Tuning a nanobody against a Bacillota ubiquitin-like domain-containing protein

Target, a ubiquitin-like domain-containing protein from Bacillota: MEKISVTVKIPALGNTYEFIIPNNMSIGNVQNLIIRILNSEYGISNKCTDVTLFDMSDNTALRLECSCAQLGISDGAKLLLI

Starting nanobody, numbered sequentially along the chain: QVQLVESGGGLVQPGGSLRLSCAASGFTFSDGAMNWVRQPPGKGLEWVSDISSSGSSATYVDSVEGRFTIIRDNDKKMVYLQMTSLKTEDTAVYYCAKDYGDNLKFGIYHEGQGTQVTVSS

Here is the predicted structure of the unmutated complex.
Amino acid sequence: MEKISVTVKIPALGNTYEFIIPNNMSIGNVQNLIIRILNSEYGISNKCTDVTLFDMSDNTALRLECSCAQLGISDGAKLLLI
Amino acid sequence: QVQLVESGGGLVQPGGSLRLSCAASGFTFSDGAMNWVRQPPGKGLEWVSDISSSGSSATYVDSVEGRFTIIRDNDKKMVYLQMTSLKTEDTAVYYCAKDYGDNLKFGIYHEGQGTQVTVSS
């Protein structure tokens, strides 16, 4: 399975995180996995609800039903989760 | 080196049952959660289920809840997915997978080569 490295800025947590993610997984699944991983690591279950991923290069919200491959999000992309 | 080997897939009719197995090696199996993910034909990868490191807590995607059960055996380094009431939309390659990482850097999945489940009448 093909994977890409992205950085995800999460202002609610005050940090930027690197994720290596499958490029054929829907943005909705990626969001949920990011939240589950961060909750497991840092205990954030009530801090990151109702979130949206944005592409920081053009400030567009990423469509939940599309994958990174479908949206043209490539290795090294910078994303924002708010 | 992390190695995950899935087995137990096959052809089954709607309403049928299968149990998938995953043998793990090359890491401290009891340290982290384990996952099942699947890829339906011509579609992207979907998360199915996870189970906590102790096996005490399990979660499922809504579409399989009540039909699938994830189980782990830390002594044998095995993960299982018991599937019942199978539907045609459950047709996919199923992968056993683990998350990894620490300190602001995370990888979503090391996975095996997968096992095919085909639900067809």

All structures and binding effects here are computed rather than measured, so they may be mistaken.

Q: How would K105R and F106Q change the binder's engagement with the target?

A: They are predicted to weaken it. Binder K105 originally rests against target E18, while F106 nestles among target Y17, F19, I37, L38, E41 and Y42. The variant cannot be placed reliably. Polar glutamine probably suits that largely hydrophobic patch poorly, though this trial cannot separate the mutations.

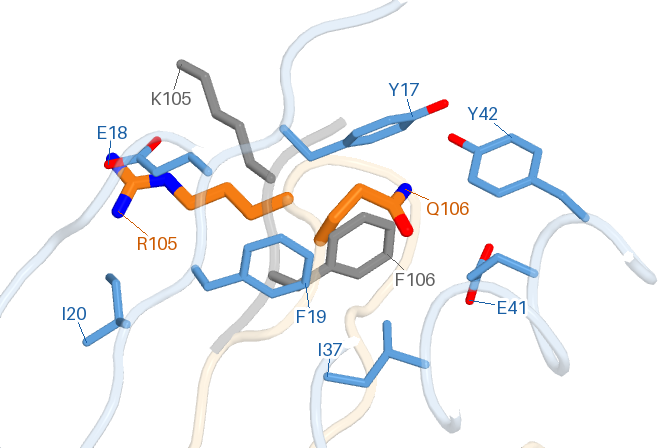
F106Q and K105R near target Y17, E18, F19, I20, I37, E41 and Y42, with old side chains gray, new ones orange and target residues blue. The close-ups each come from a single predicted structure, whose polar contacts are dashed; the text follows the consensus of the predictions, so the two can differ.

Q: Is there any binding benefit from Y100F?

A: No predicted benefit, no harm. The tyrosine has no consistent partner, while phenylalanine, lacking the hydroxyl, leans on target I20. Other contacts come and go, and the start remains the running best.

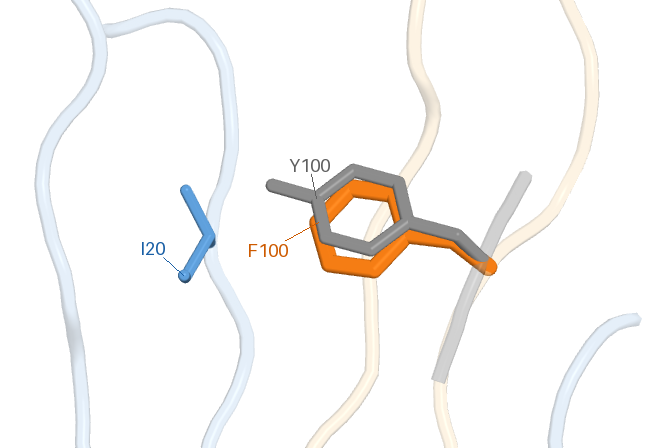
Y100F beside target I20.

Q: Can you tell me whether F106N improves or worsens binding?

A: It worsens predicted binding, and no dependable pose emerges. This single mutation suggests that a small, polar amide cannot replace the ring lying against target Y17, F19 and Y42.

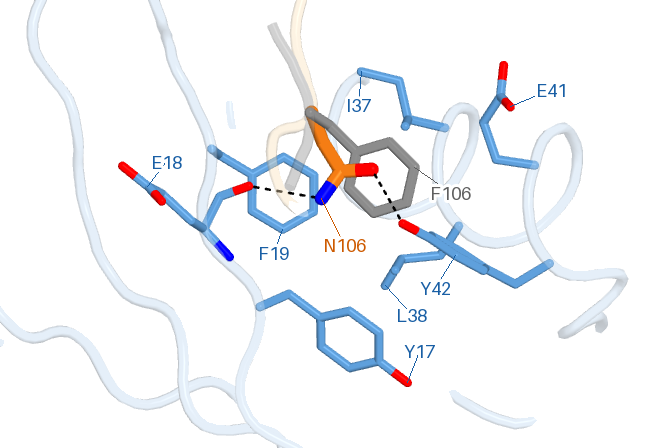
F106N among target Y17, E18, F19, I37, L38, E41 and Y42.

Q: Can F106S with I108Y be regarded as beneficial for engagement?

A: No, the pair is predicted to be detrimental. Serine removes the same ring, while tyrosine adds bulk where binder I108 meets target P22 and L33. Either could hurt, and the new contacts are uncertain.

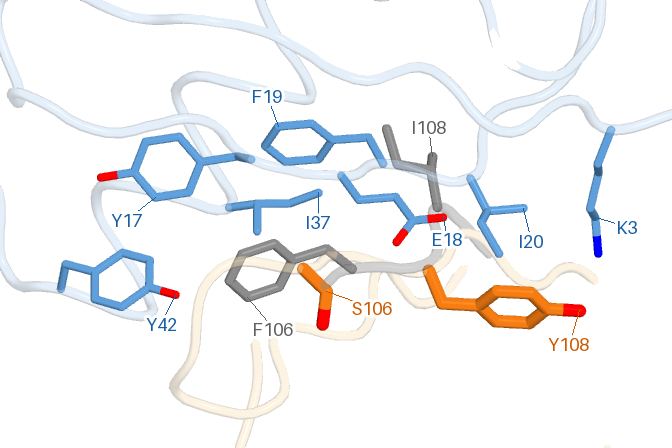
F106S and I108Y near target K3, Y17, E18, F19, I20, I37 and Y42.

Q: Do D50L and I108S compromise recognition of the target?

A: Yes, predicted recognition is severely compromised. Leucine cannot keep binder D50's salt bridge to target R36, and serine offers little to the hydrophobic target P22 and L33. Both losses may contribute, but the variant has no trustworthy pose.

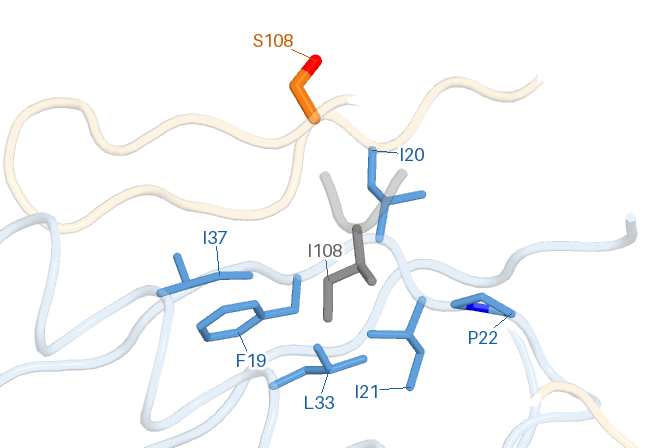
I108S, laid onto the earlier design's pose, near target F19, I20, I21, P22, L33 and I37.

Q: How would D50E change engagement?

A: It leaves predicted engagement about the same. The longer acid gives up the salt bridge to target R36 and only grazes target S40. New contacts elsewhere, with target N29 and I20, may compensate. The running best keeps D50.

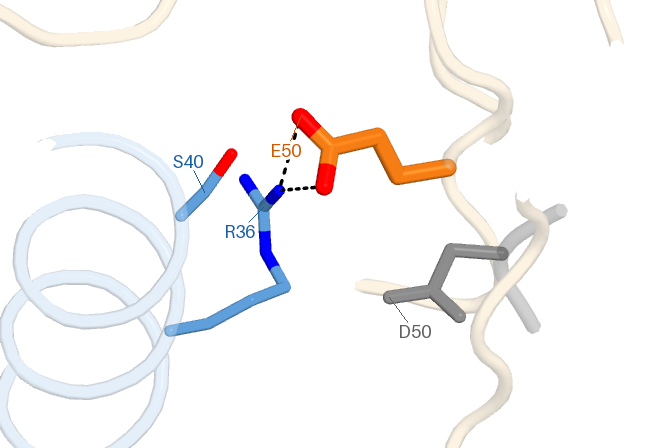
D50E beside target R36 and S40.

Q: Any binding benefit from G101R?

A: Yes, a predicted benefit. Glycine makes no lasting contact, whereas the long, positive arginine forms a salt bridge with target E41. That apparently outweighs losing the bridge between binder E111 and target K3. G101R joins the running best.

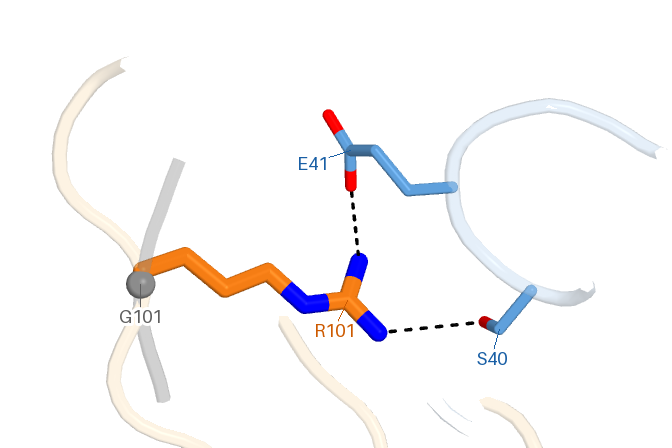
G101R beside target S40 and E41.

Q: Can you tell me whether Y109F improves or worsens binding?

A: Neither; it looks neutral in the prediction. Both rings merely brush target K3, so the hydroxyl seems dispensable. The running best keeps Y109.

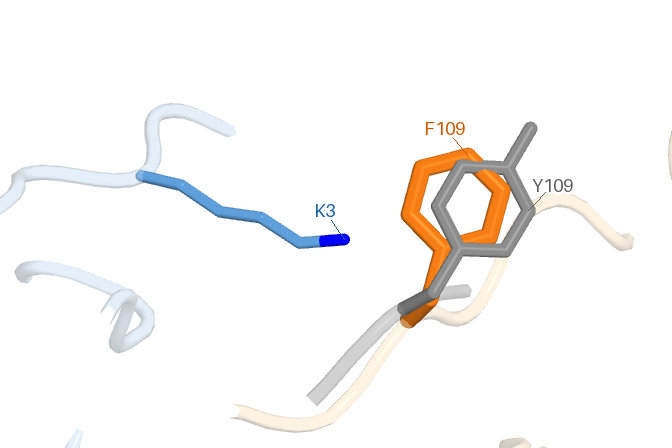
Y109F beside target K3.

Q: Can G107V with Y109R be regarded as beneficial?

A: No, it is predicted to be strongly detrimental, leaving no reliable pose. Binder G107 skims target I20 and I37, where valine may not fit, and arginine brings positive charge near target K3. Crowding and repulsion are both plausible, but neither is tested alone.

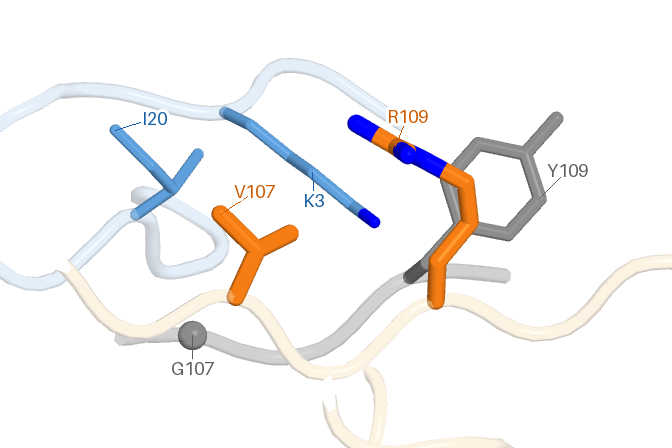
G107V and Y109R near target K3 and I20.

Q: Do F106V and Y109W compromise recognition?

A: Yes, modelled recognition suffers. Valine preserves the backbone hydrogen bonds to target E18 and I20, but its packing shrinks to target F19 and I37. Tryptophan gains contact with target K3 and L33, seemingly too little to repay that loss.

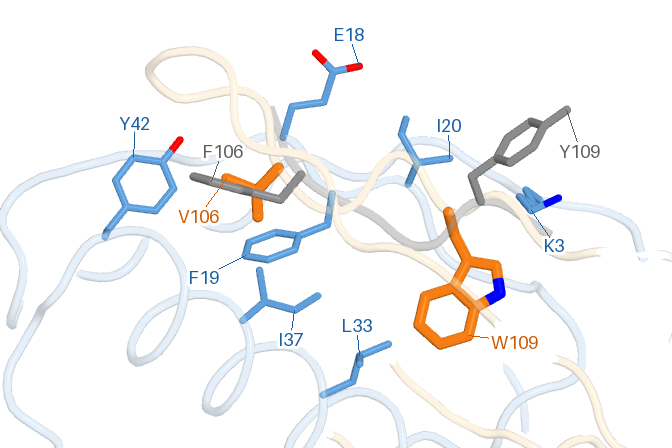
F106V and Y109W near target K3, E18, F19, I20, L33, I37 and Y42.

Q: How would Y100L and L104T change engagement?

A: They are expected to weaken it. Binder position 100 still meets target I20, but threonine loses L104's packing against target Y17 and its backbone hydrogen bond with target E18. The contacts point toward position 104 without proving it responsible.

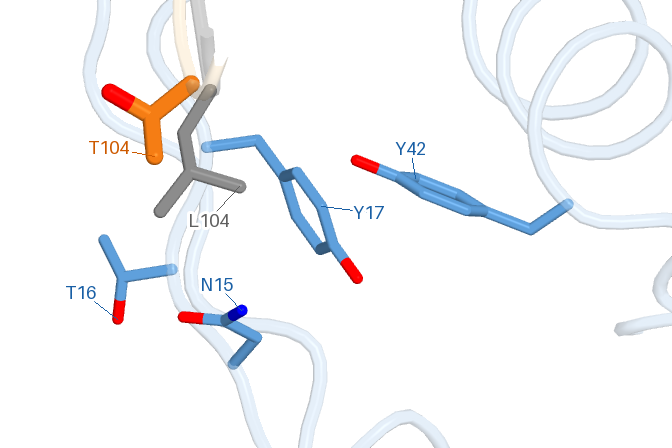
L104T near target N15, T16, Y17 and Y42.

Q: Any binding benefit from T59W with D99Q?

A: Yes, a predicted benefit. Tryptophan lies against target R36, which threonine hardly reached; broad aromatic rings often suit arginine. Glutamine extends further than aspartate, pressing on target I37 and hydrogen-bonding to target S40. Both enter the running best, with their separate contributions unknown.

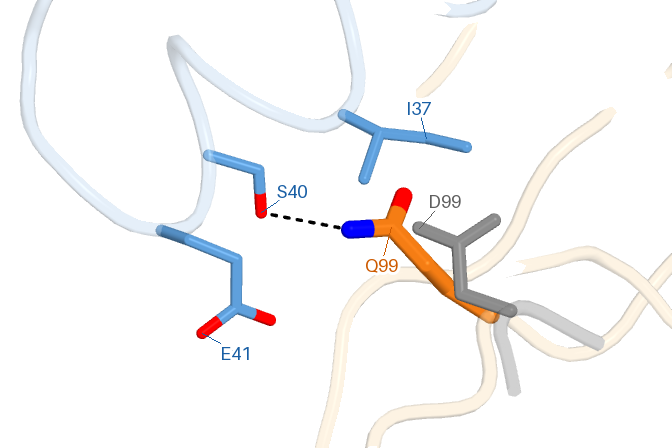
D99Q near target I37, S40 and E41.

Q: Can you tell me whether Y100F with I108V improves or worsens binding?

A: It worsens predicted binding. Phenylalanine makes fuller contact with target I20, while valine keeps target L33 but loses a backbone hydrogen bond to target K3. Since Y100F looked neutral in an earlier background, the shorter valine is the likelier cause.

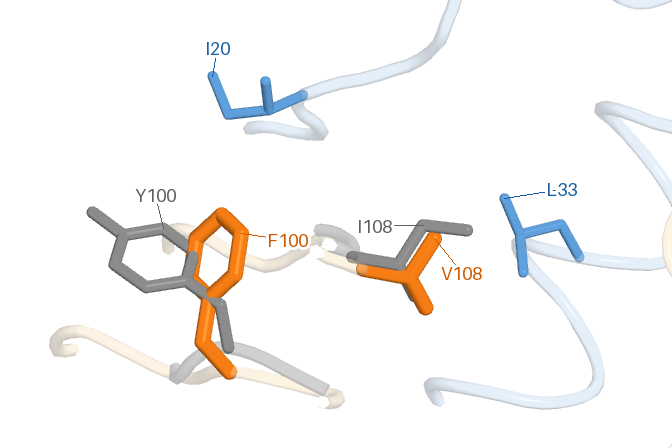
I108V and Y100F near target I20 and L33.

Q: Can Q99Y with H110F be regarded as beneficial?

A: Yes, it is predicted to be beneficial. Tyrosine trades the hydrogen bond to target S40 for wider packing across helical target residues R36, I37 and S40. Phenylalanine keeps histidine's contact with target M1 and adds target K3 and P22. Broader coverage probably helps, and both join the running best.

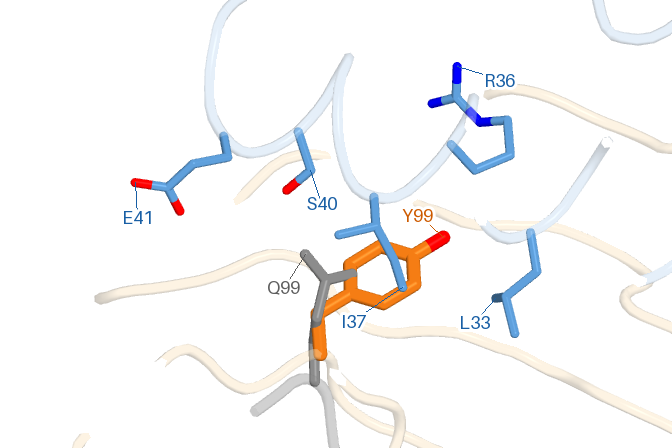
Q99Y near target L33, R36, I37, S40 and E41.

Q: Does Y99Q compromise recognition?

A: Yes, predicted recognition is compromised. Glutamine regains its hydrogen bond to target S40, but its packing narrows to target I37, and binder I108 loses its bond to target K3. This reversal isolates position 99 and suggests the ring's coverage is worth more than the polar contact.

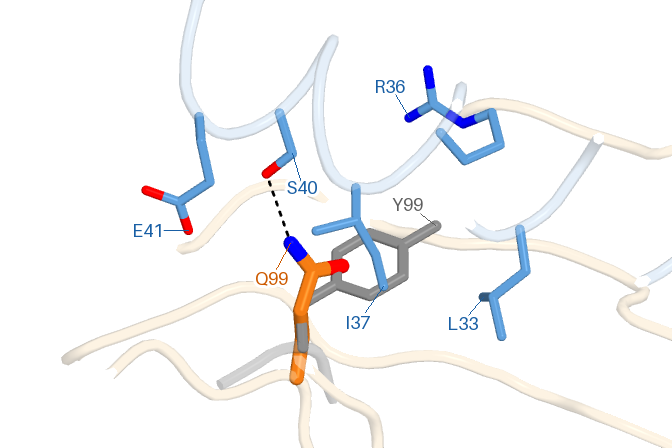
Y99Q near target L33, R36, I37, S40 and E41.

Q: How would Y99Q together with Y109D change engagement?

A: They greatly weaken predicted engagement. Glutamine again covers less of the target helix, while aspartate turns a glancing contact with target K3 into a salt bridge. The drop exceeds that for Y99Q alone, implicating Y109D, though the contacts do not explain why.

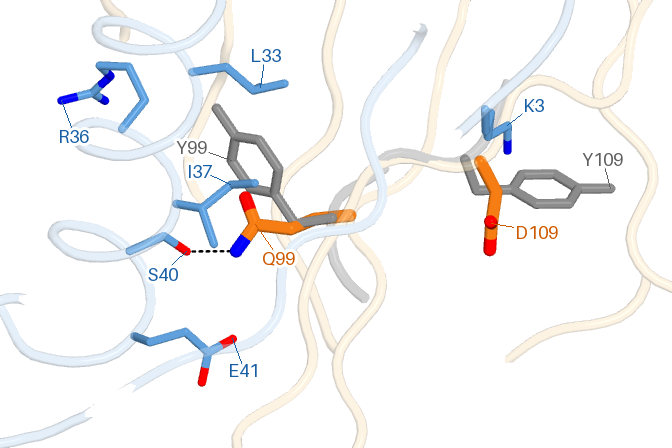
Y99Q and Y109D near target K3, L33, R36, I37, S40 and E41.

Q: Any binding benefit from Y100L with I108T?

A: None. It is a large predicted liability. Binder position 100 loses its light touch on target I20, and position 108 leaves target K3 and L33 for I20. The pose shifts, breaking binder R101's bridge to target E41 and binder Y99's contacts with target R36 and S40. A smaller, polar residue at 108 may seat the loop differently, though Y100L could contribute.

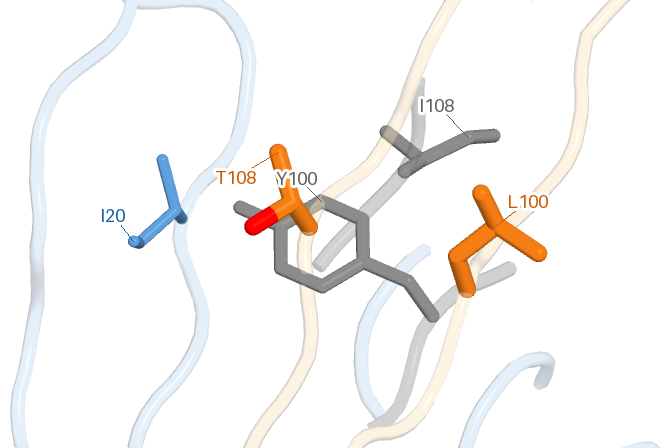
I108T and Y100L near target I20, with the old binder laid onto the new pose.

The best design overall carries T59W, D99Y, G101R and H110F, and is predicted to bind far better than the start: QVQLVESGGGLVQPGGSLRLSCAASGFTFSDGAMNWVRQPPGKGLEWVSDISSSGSSAWYVDSVEGRFTIIRDNDKKMVYLQMTSLKTEDTAVYYCAKYYRDNLKFGIYFEGQGTQVTVSS

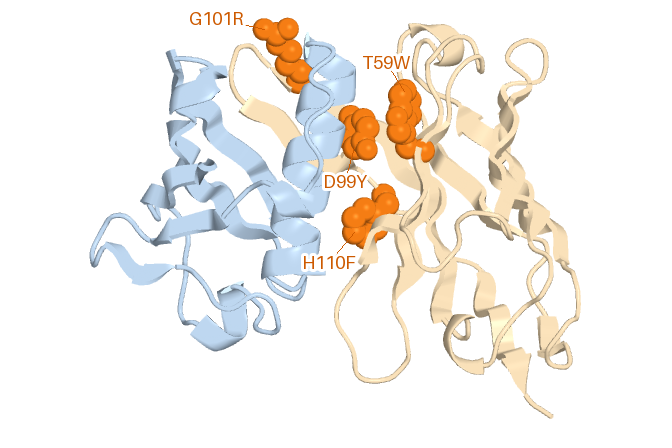
The final complex, with the target pale blue, the binder pale orange and side chains that differ from the start as orange spheres.

The predictions favor a binder loop that pairs its backbone with the target strand at E18 and I20 and sets F106 among target Y17, F19, I37 and Y42. Hydrophobic binder L104 and I108 flank that ring, meeting target Y17 and L33. Around this core, they favor aromatic Y99 across the target helix and positive R101 opposite target E41. Binder W59 against target R36 and F110 against target M1, K3 and P22 also fit, although each arrived with another mutation. Binder W47 and D50 complete the contacts with target R36.

Conservative swaps at binder positions 50, 100 and 109 look neutral on their own. The predictions argue most clearly against small or polar residues at 106. Paired mutations also caution against replacing L104, G107 or I108, or putting leucine at 100 or a charge at 109, even a charge that forms a salt bridge.